The target was a YozE SAM-like fold from Sphingomonadaceae.

Target sequence: MMANVADQSTAVDEAFGTWLVKQDGRGGLIGNLATALKADRTFPRAADPEGVRKFMGDRRAGGDDWEALEDAELEWRCY

Starting antibody Fv, numbered sequentially along each chain: VH: QVQLVQSGAEVKKPGASVKVSCKAFGYTFTDYLMHWVRQAPGQGLEWVGWIDPDNGDTNYAQKFQGRVTMTRDTSISTAYMELSRLRSDDTAVYYCARSTSDNFMLDIWGQGTMVTVSS VL: DIQMTQSPSSVSASVGDRVTIACRASESVGYNLNWYQQRPGKAPQLLIYAVTFVESGVPSRFSGSGSGTDFTLTINSLQPEDFATYYCQQSKSGRVTFGGGTKLEIK

Modelled complex:
């Protein structure tokens, strides 16, 4: 979908962290990230993208997870 | 304090084998991969491979496939790299280095082991 | 395996200068890119991981940028202790390749 991600932000009433952990069944890099975050009971599910970035940085996340997060944020903003 | 301590320098003749050891201190040995990286005099870094100490799985650089064997002894938190059929261009400092289980950043390195191959 | 090309192979600069070192991958590595510093006679040390994250204890004058295939290490306000060789390293698909290194000499 989406050429203009910002136009869809008003349809998003779900916190990014909450949305992200629900992606665990989809496969790919986003699915892998979601699975790992869902299993970590300290993950801040109410967090916005900045909060998730901080959590992942504090845990020294690898490059595949950062790629997944970038793509996930774009999807969430279009959701 | 987290550290890796390697065995001492080796001098070998062409055709021989060498086995370098790397003992881990200050962390749970089986939680991290152990890499081996070599550096010929005046040259850059060259990845040899890694071993997962938890299960013994290995991954070797293609250049070393068939000549390198990586093993470990978890009871003494020690990893080993054995390189066979040595030739003069195997002369290098051999480093062990660990990576975290989540990515392949080499955050702790051993002091290096000089292996000299000469006739 | 993915080849990593660093440029320049060496650079001379003065204390206080801003230095940039480039690293290019033969195919996309995403964010799977790390930087190391190796001082003469010493083992390498991790500087930056996942392109932009500065390792604990590394001075803030070090920064990384890029994505995909093109990456840069930047040293702002060069200090005498920064005389070293710098390596990039990719780790996509659980395999490791280093760049050829960039030797930084202080004038």
């Amino acid at each position: 979908m989406m050429a203009n991600v910002a136009d869809q932000s008003t349809a998003v009433d779900e916190a990014f962290g909450t949305w992200l952990v629900k992606q665990d069944g989809r496969g790919g890099l986003i699915g892998n990230l979601a699975t790992a975050l869902k299993a970590d009971r300290t993950f801040p599910r109410a967090a916005d993208p900045e909060g998730v970035r901080k959590f992942m940085g504090d845990r020294r996340a690898g490059g595949d997870d950062w790629e997944a997060l970038e793509d996930a944020e774009l999807e969430w903003r279009c959701y | 304090q987290v550290q890796l301590v390697q065995s001492g320098a080796e001098v070998k003749k062409p055709g021989a084998s060498v086995k370098v050891s790397c003992k881990a201190f200050g962390y749970t040995f089986t939680d991290y991969l152990m890499h081996w990286v070599r550096q010929a005099p005046g040259q850059g870094l060259e990845w040899v491979g890694w071993i997962d100490p938890d299960n013994g799985d290995t991954n070797y650089a293609q250049k070393f496939q068939g000549r390198v064997t990586m093993t470990r002894d978890t009871s003494i938190s020690t990893a080993y790299m054995e390189l066979s059929r040595l030739r003069s261009d195997d002369t290098a400092v051999y480093y062990c280095a660990r990576s975290t289980s989540d990515n392949f950043m080499l955050d702790i390195w051993g002091q290096g082991t000089m292996v000299t191959v000469s006739s | 395996d993915i080849q990593m090309t660093q440029s320049p192979s060496s650079v001379s600069a003065s204390v206080g200068d801003r230095v940039t070192i480039a690293c290019r991958a033969s195919e996309s590595v995403g964010y799977n890119l790390n930087w190391y510093q190796q001082r003469p006679g010493k083992a390498p040390q991790l500087l930056i991981y996942a392109v932009t994250f500065v390792e604990s204890g590394v001075p803030s004058r070090f920064s990384g940028s890029g994505s995909g295939t093109d990456f840069t290490l930047t040293i702002n306000s060069l200090q005498p202790e920064d005389f070293a060789t710098y390596y990039c390293q990719q780790s996509k698909s659980g395999r490791v390749t280093f760049g050829g290194g960039t030797k930084l000499e202080i004038k």

All structures and outcomes below were computed predictions, not measurements.

## Variant 1

With VH M105Y and VL N32K, the modelled complex seemed far more loosely bound than the starting design, which remained the incumbent. VH M105 had packed against target R60, while VL N32 had hydrogen-bonded to target D64 and the backbone of G63 and D64. Lysine may have been too long to preserve those bonds, but the variant could not be placed reliably.

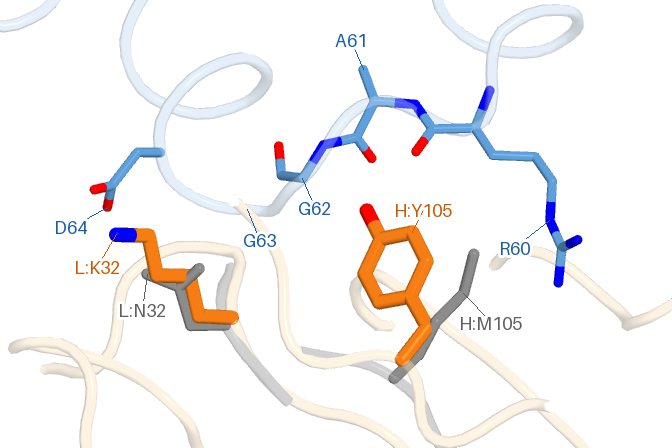
VL N32K and VH M105Y are overlaid on the incumbent's pose, with old side chains in gray, new ones in orange and target R60 to D64 in blue. These views use one predicted model apiece and draw its polar contacts as dashes; only those that persist from model to model count as bonds in the text.

## Variant 2

For the VL Y31N/F53Y variant, predicted affinity fell sharply relative to the incumbent. VL Y31 had rested against target G63, W66, E67 and E70 and hydrogen-bonded to E70, and VL F53 had also contacted W66. No dependable pose emerged, plausibly because asparagine could not cover the same surface as tyrosine.

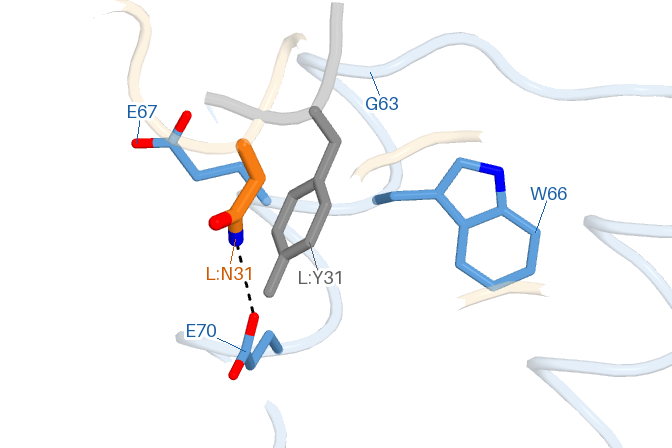
VL Y31N is shown with target G63, W66, E67 and E70.

## Variant 3

Introducing VH M105E and VL E55Q was predicted to compromise binding severely. Both original residues had engaged target R60, the methionine by packing and the glutamate through a salt bridge. Moving the negative charge from VL to VH apparently did not compensate, although the new contacts were unresolved.

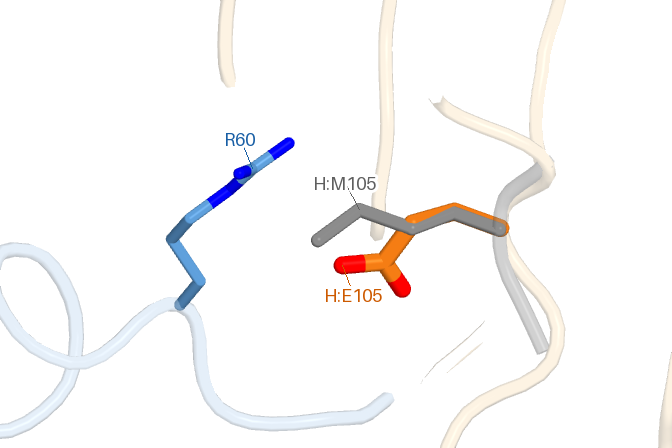
VH M105E is overlaid on the incumbent's pose beside target R60.

## Variant 4

VL N32T/Y49M greatly lowered predicted affinity. The substitutions removed the amide that had bonded to target G63 and D64 and the framework ring that had lain against target R60. Either loss could have mattered, and the uncertain model did not distinguish them.

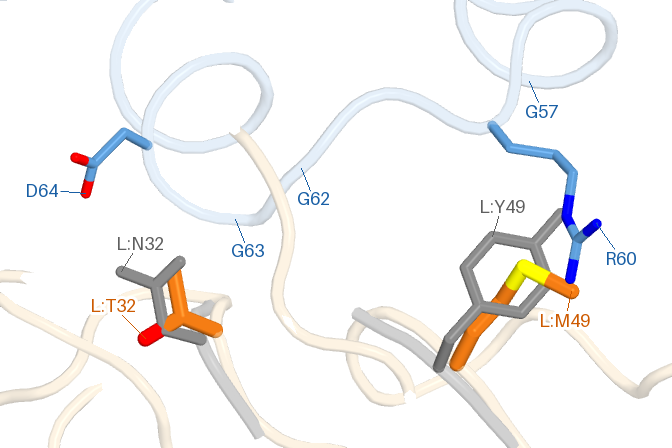
VL N32T/Y49M is mapped onto the incumbent's pose near target R60, G63 and D64.

## Variant 5

With VH S101K/N103G/M105E, the modelled complex seemed more loosely bound. VH S101 had made no stable contact, whereas VH N103 had touched target G62 and hydrogen-bonded to the backbone of R60, the residue against which VH M105 had packed. Without a trustworthy pose, the decline could not be traced to a particular contact.

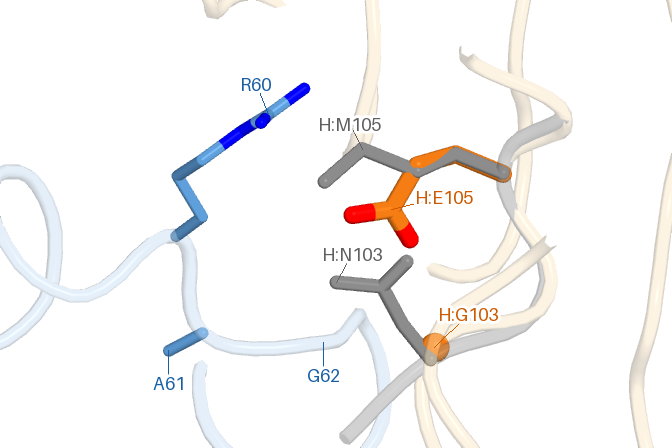
VH N103G/M105E is overlaid on the incumbent's pose near target R60, A61 and G62.

## Variant 6

For the variant carrying VH N103S and VL N32Y, computed affinity fell steeply. Both asparagines had hydrogen-bonded to the target backbone between R60 and D64. A shorter serine and a bulkier tyrosine may have fitted this stretch poorly, but their placement remained uncertain.

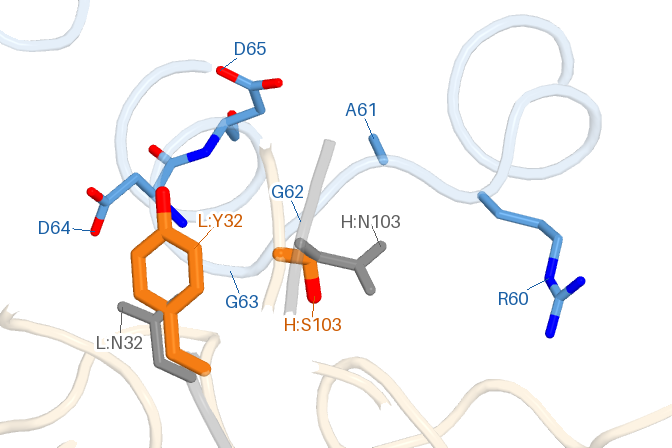
VL N32Y and VH N103S are mapped onto the incumbent's pose along target R60 to D65.

## Variant 7

Introducing VH D107Q and VL N32L/E55D was predicted to leave binding about the same, and the incumbent was kept. The salt bridges from VH D107 and VL E55 to target R60 disappeared, and the pose shifted so that VL L32 lay against target W66 and E67. VL Y31 exchanged its contacts with target G63 and E67 and its hydrogen bond to E70 for packing against R53 and L69, while VL S28 gained a hydrogen bond to target E70. The new contacts may have offset the losses.

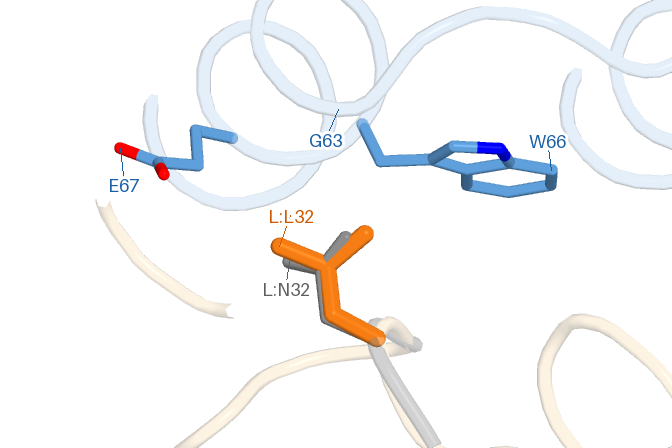
VL N32L is shown near target G63, W66 and E67, with the incumbent superposed on the new pose.

## Variant 8

VH N103Y/M105W with VL A50L lowered expected affinity substantially. The VH residues had contacted target R60 and G62, and VL A50 had only grazed target A61 and W66. Every replacement was larger and may have crowded the target loop, although no credible pose was available to confirm this.

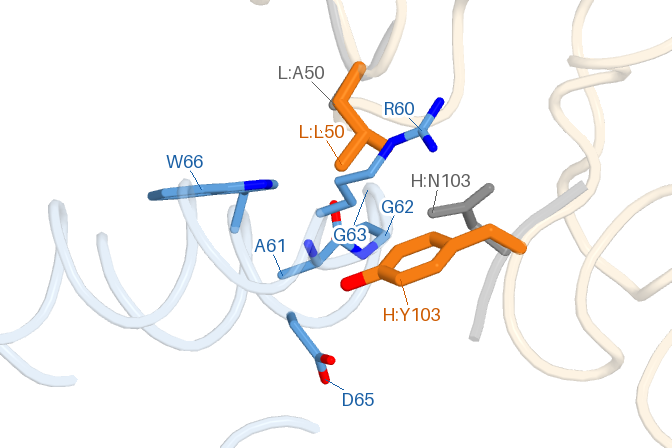
VH N103Y and VL A50L are overlaid on the incumbent's pose near target R60 to G63 and W66.

## Variant 9

With VH N103G/M105E, the modelled complex seemed much more loosely bound. The side chains that had met target R60 and G62 were replaced, and no binding mode was well defined. Variant 5, which also carried VH S101K, had declined less, a difference the contacts did not explain.

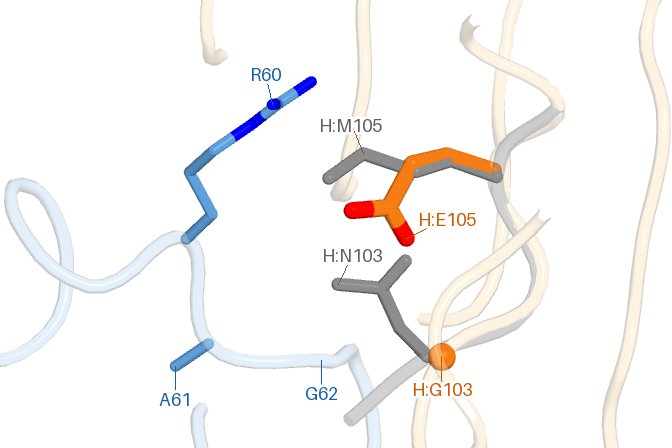
VH N103G/M105E is mapped onto the incumbent's pose beside target R60, A61 and G62.

## Variant 10

For the variant carrying VH M105D and VL Y31F, predicted affinity stayed roughly level, and the incumbent was retained. In a shifted pose, VH D105 took over the salt bridge to target R60 from VH D107. VL F31 packed against target R53, W66 and E70 but lacked the hydroxyl that had bonded to E70. VL N32 lost its hydrogen bonds to target D64, perhaps balanced by new ones from VL Y49 to target R60 and the G57 backbone, and between the backbones of VH D102 and target G63.

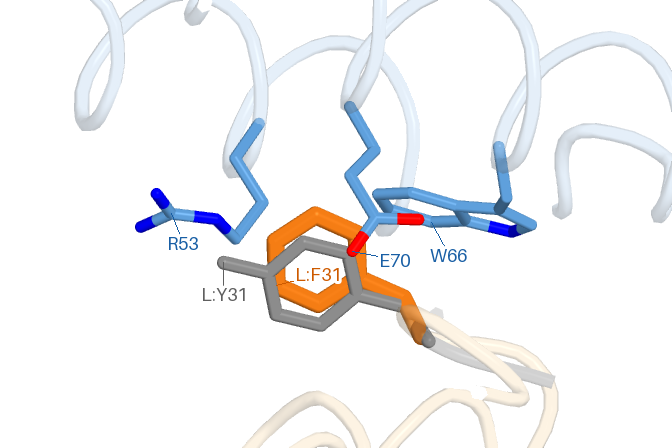
VL Y31F is shown near target R53, W66 and E70, with the incumbent superposed on the new pose.

## Variant 11

Introducing VL G30Y/Y49Q/A50Y was predicted to impair binding severely. VL G30 had brushed target E67, VL A50 had lightly touched target A61 and W66, and VL Y49 had packed against target R60. Crowding by the new tyrosines and loss of the old one were both possible causes, as the variant had no reliable pose.

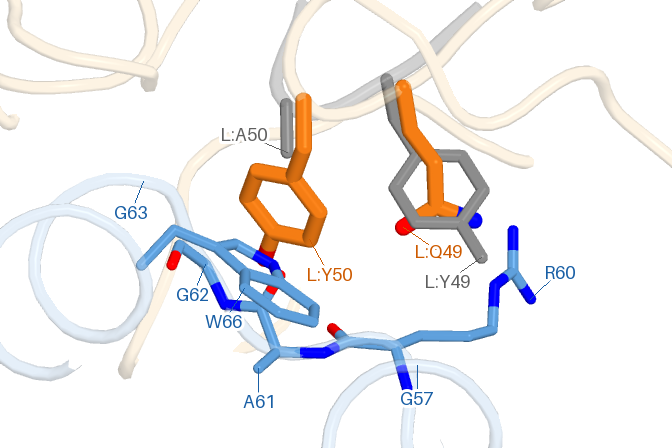
VL Y49Q/A50Y is overlaid on the incumbent's pose near target R60, A61 and W66.

## Variant 12

VH D102Q with VL Y31N greatly lowered computed affinity and left the pose undetermined. VH D102 had only skimmed target G62, whereas VL Y31 had lain along the target helix from G63 to E70. Together with variant 2, this suggested that losing the ring was costly, although VL Y31N was never tested alone.

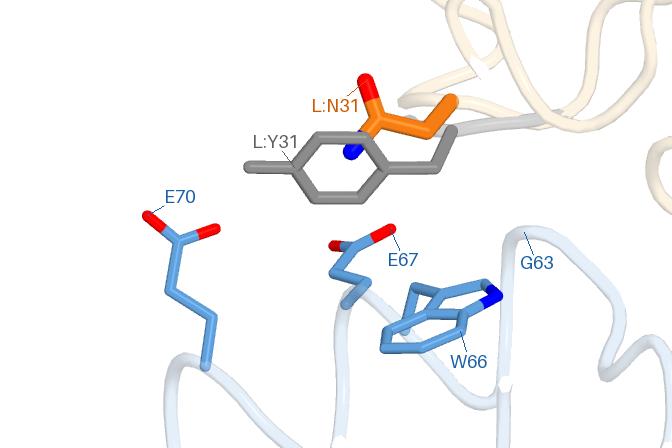
VL Y31N is drawn against target G63, W66, E67 and E70.

## Variant 13

With VH M105G and VL F53D, the modelled complex seemed far more loosely bound. The original side chains had packed against target R60 and W66, respectively. The new contacts could not be established, but glycine offered no side chain, and aspartate was probably a poor partner for an indole ring.

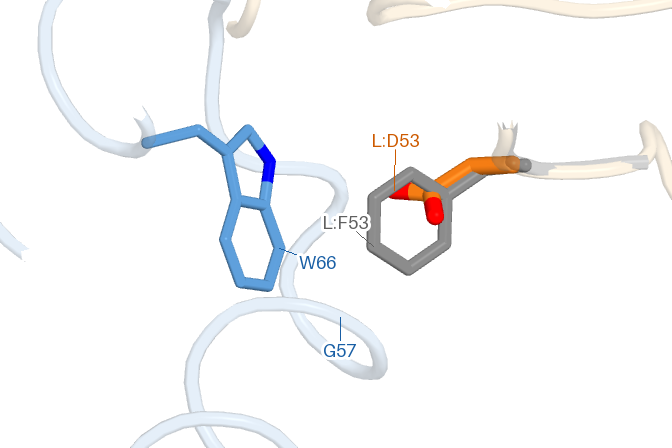
VL F53D is mapped onto the incumbent's pose beside target G57 and W66.

## Variant 14

For the VL G30R/F53W variant, predicted affinity rose sharply, and it became the incumbent. Where glycine had hardly reached target E67, VL R30 packed against it and formed salt bridges with E67, E70 and D71. VL W53 kept the contact with target W66 and extended to G57, and VL K92 gained a salt bridge to target E67. A cation suited to the acidic helix face and a broader aromatic surface could both have contributed, but their effects were not separated.

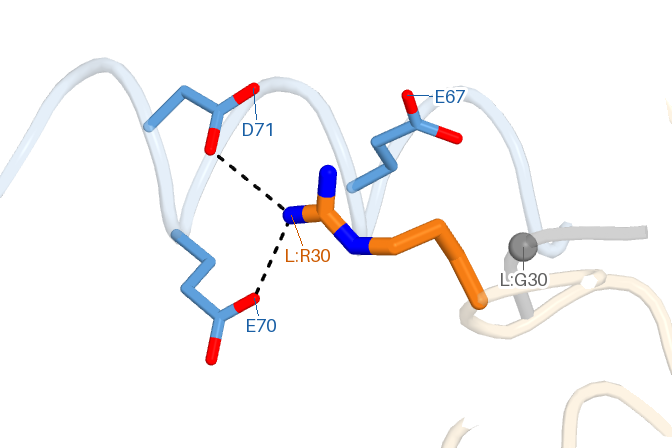
VL G30R is shown with target E67, E70 and D71.

## Variant 15

Adding VH N103G/M105N and VL N32P to the new incumbent was predicted to compromise binding severely. VH N103 had rested on target G62, VH M105 had made only marginal contact, and VL N32 had packed against target G63 and hydrogen-bonded to D64. Proline lacked the side-chain amide and may have distorted CDR-L1, though the model was too uncertain to show this.

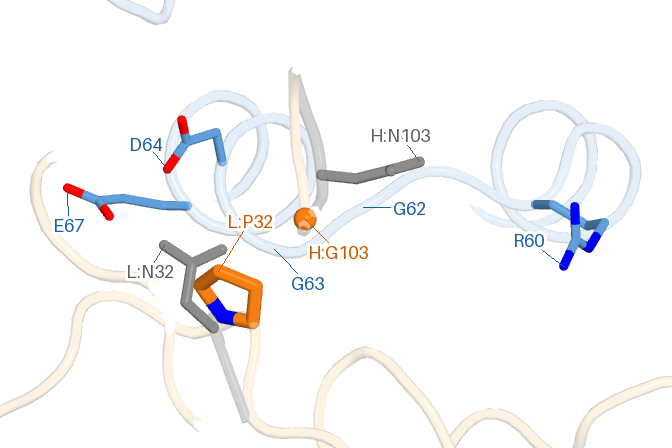
VL N32P and VH N103G are overlaid on the incumbent's pose near target G62, G63 and D64.

## Variant 16

VL Y31H/E55D/K92Y lowered expected affinity far below that of the incumbent. The substitutions shrank the ring lying on the target helix, shortened the acid paired with target R60 and removed the cation paired with target E67. Any of these could have contributed, and no dependable pose was obtained.

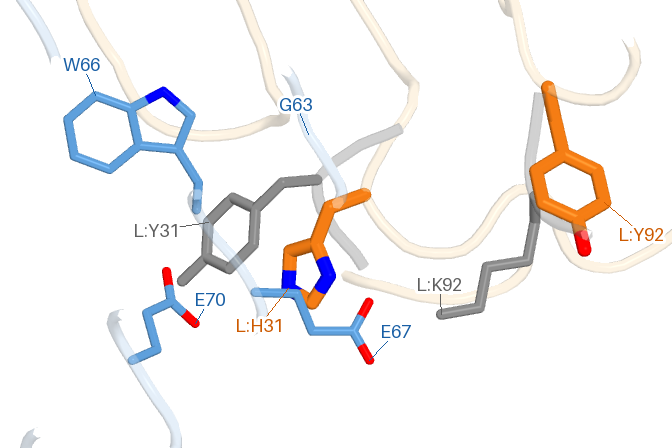
VL Y31H/K92Y is shown with target G63, W66, E67 and E70.

## Variant 17

With VH N103G/F104D and VL S93N, the modelled complex seemed more tightly bound, and this variant replaced the incumbent. VH G103 gave up the packing against target G62, while VH D104 hydrogen-bonded to the target G63 backbone, where phenylalanine had made no stable contact. VL residue 93 had no persistent contact before or after, and VH D102 now lay near the like charge of target D64 instead of D65. Glycine may have let CDR-H3 bring the new aspartate into reach, but no substitution was isolated.

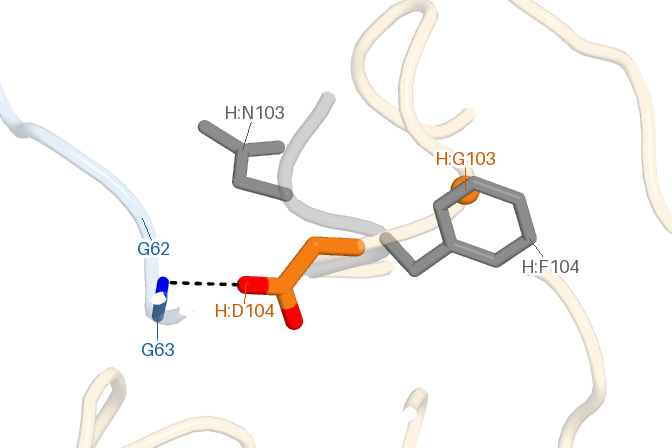
VH N103G/F104D is shown near target G62 and G63, with the previous incumbent superposed on the new pose.

## Final design and target preferences

Variant 17 was the best design overall and was predicted to bind far better than the starting Fv. It carried VH N103G/F104D and VL G30R/F53W/S93N.

Final sequence: VH: QVQLVQSGAEVKKPGASVKVSCKAFGYTFTDYLMHWVRQAPGQGLEWVGWIDPDNGDTNYAQKFQGRVTMTRDTSISTAYMELSRLRSDDTAVYYCARSTSDGDMLDIWGQGTMVTVSS VL: DIQMTQSPSSVSASVGDRVTIACRASESVRYNLNWYQQRPGKAPQLLIYAVTWVESGVPSRFSGSGSGTDFTLTINSLQPEDFATYYCQQSKNGRVTFGGGTKLEIK

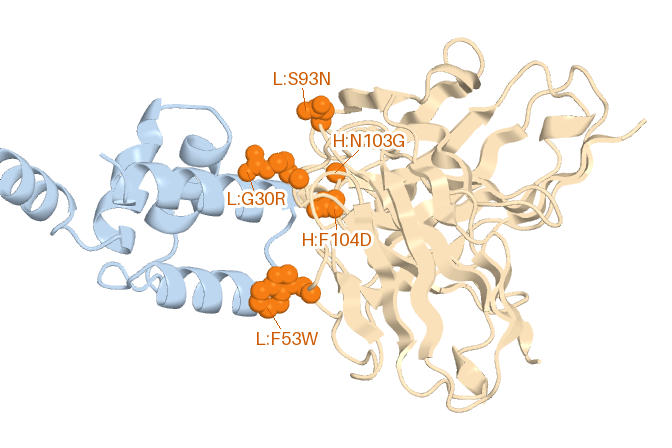
The final complex is shown with the target in pale blue, the binder in pale orange and side chains that differ from the start as orange spheres.

The predictions favored a binder that matched the charges on either side of the site. Long cationic side chains at VL 30 and 92 faced the acidic patch of target E67, E70 and D71, while acids at VH 107 and VL 55 paired with target R60. Aromatic residues supplied the packing, with VL Y31 along the target helix, VL Y49 against target R60 and VL W53 over target G57 and W66. Short polar side chains, VL N32 and VH D104, hydrogen-bonded to target D64 and the G63 backbone, respectively.

Variants that removed the rings at VL 31, 49 or 53, or added bulk at VL 50 or VH 103 beside the target loop, were disfavored, as were most that replaced VL N32. Those containing VL N32L or Y31F held level in shifted poses but offered no predicted gain. Because every variant combined substitutions, these preferences for individual positions remained inferences.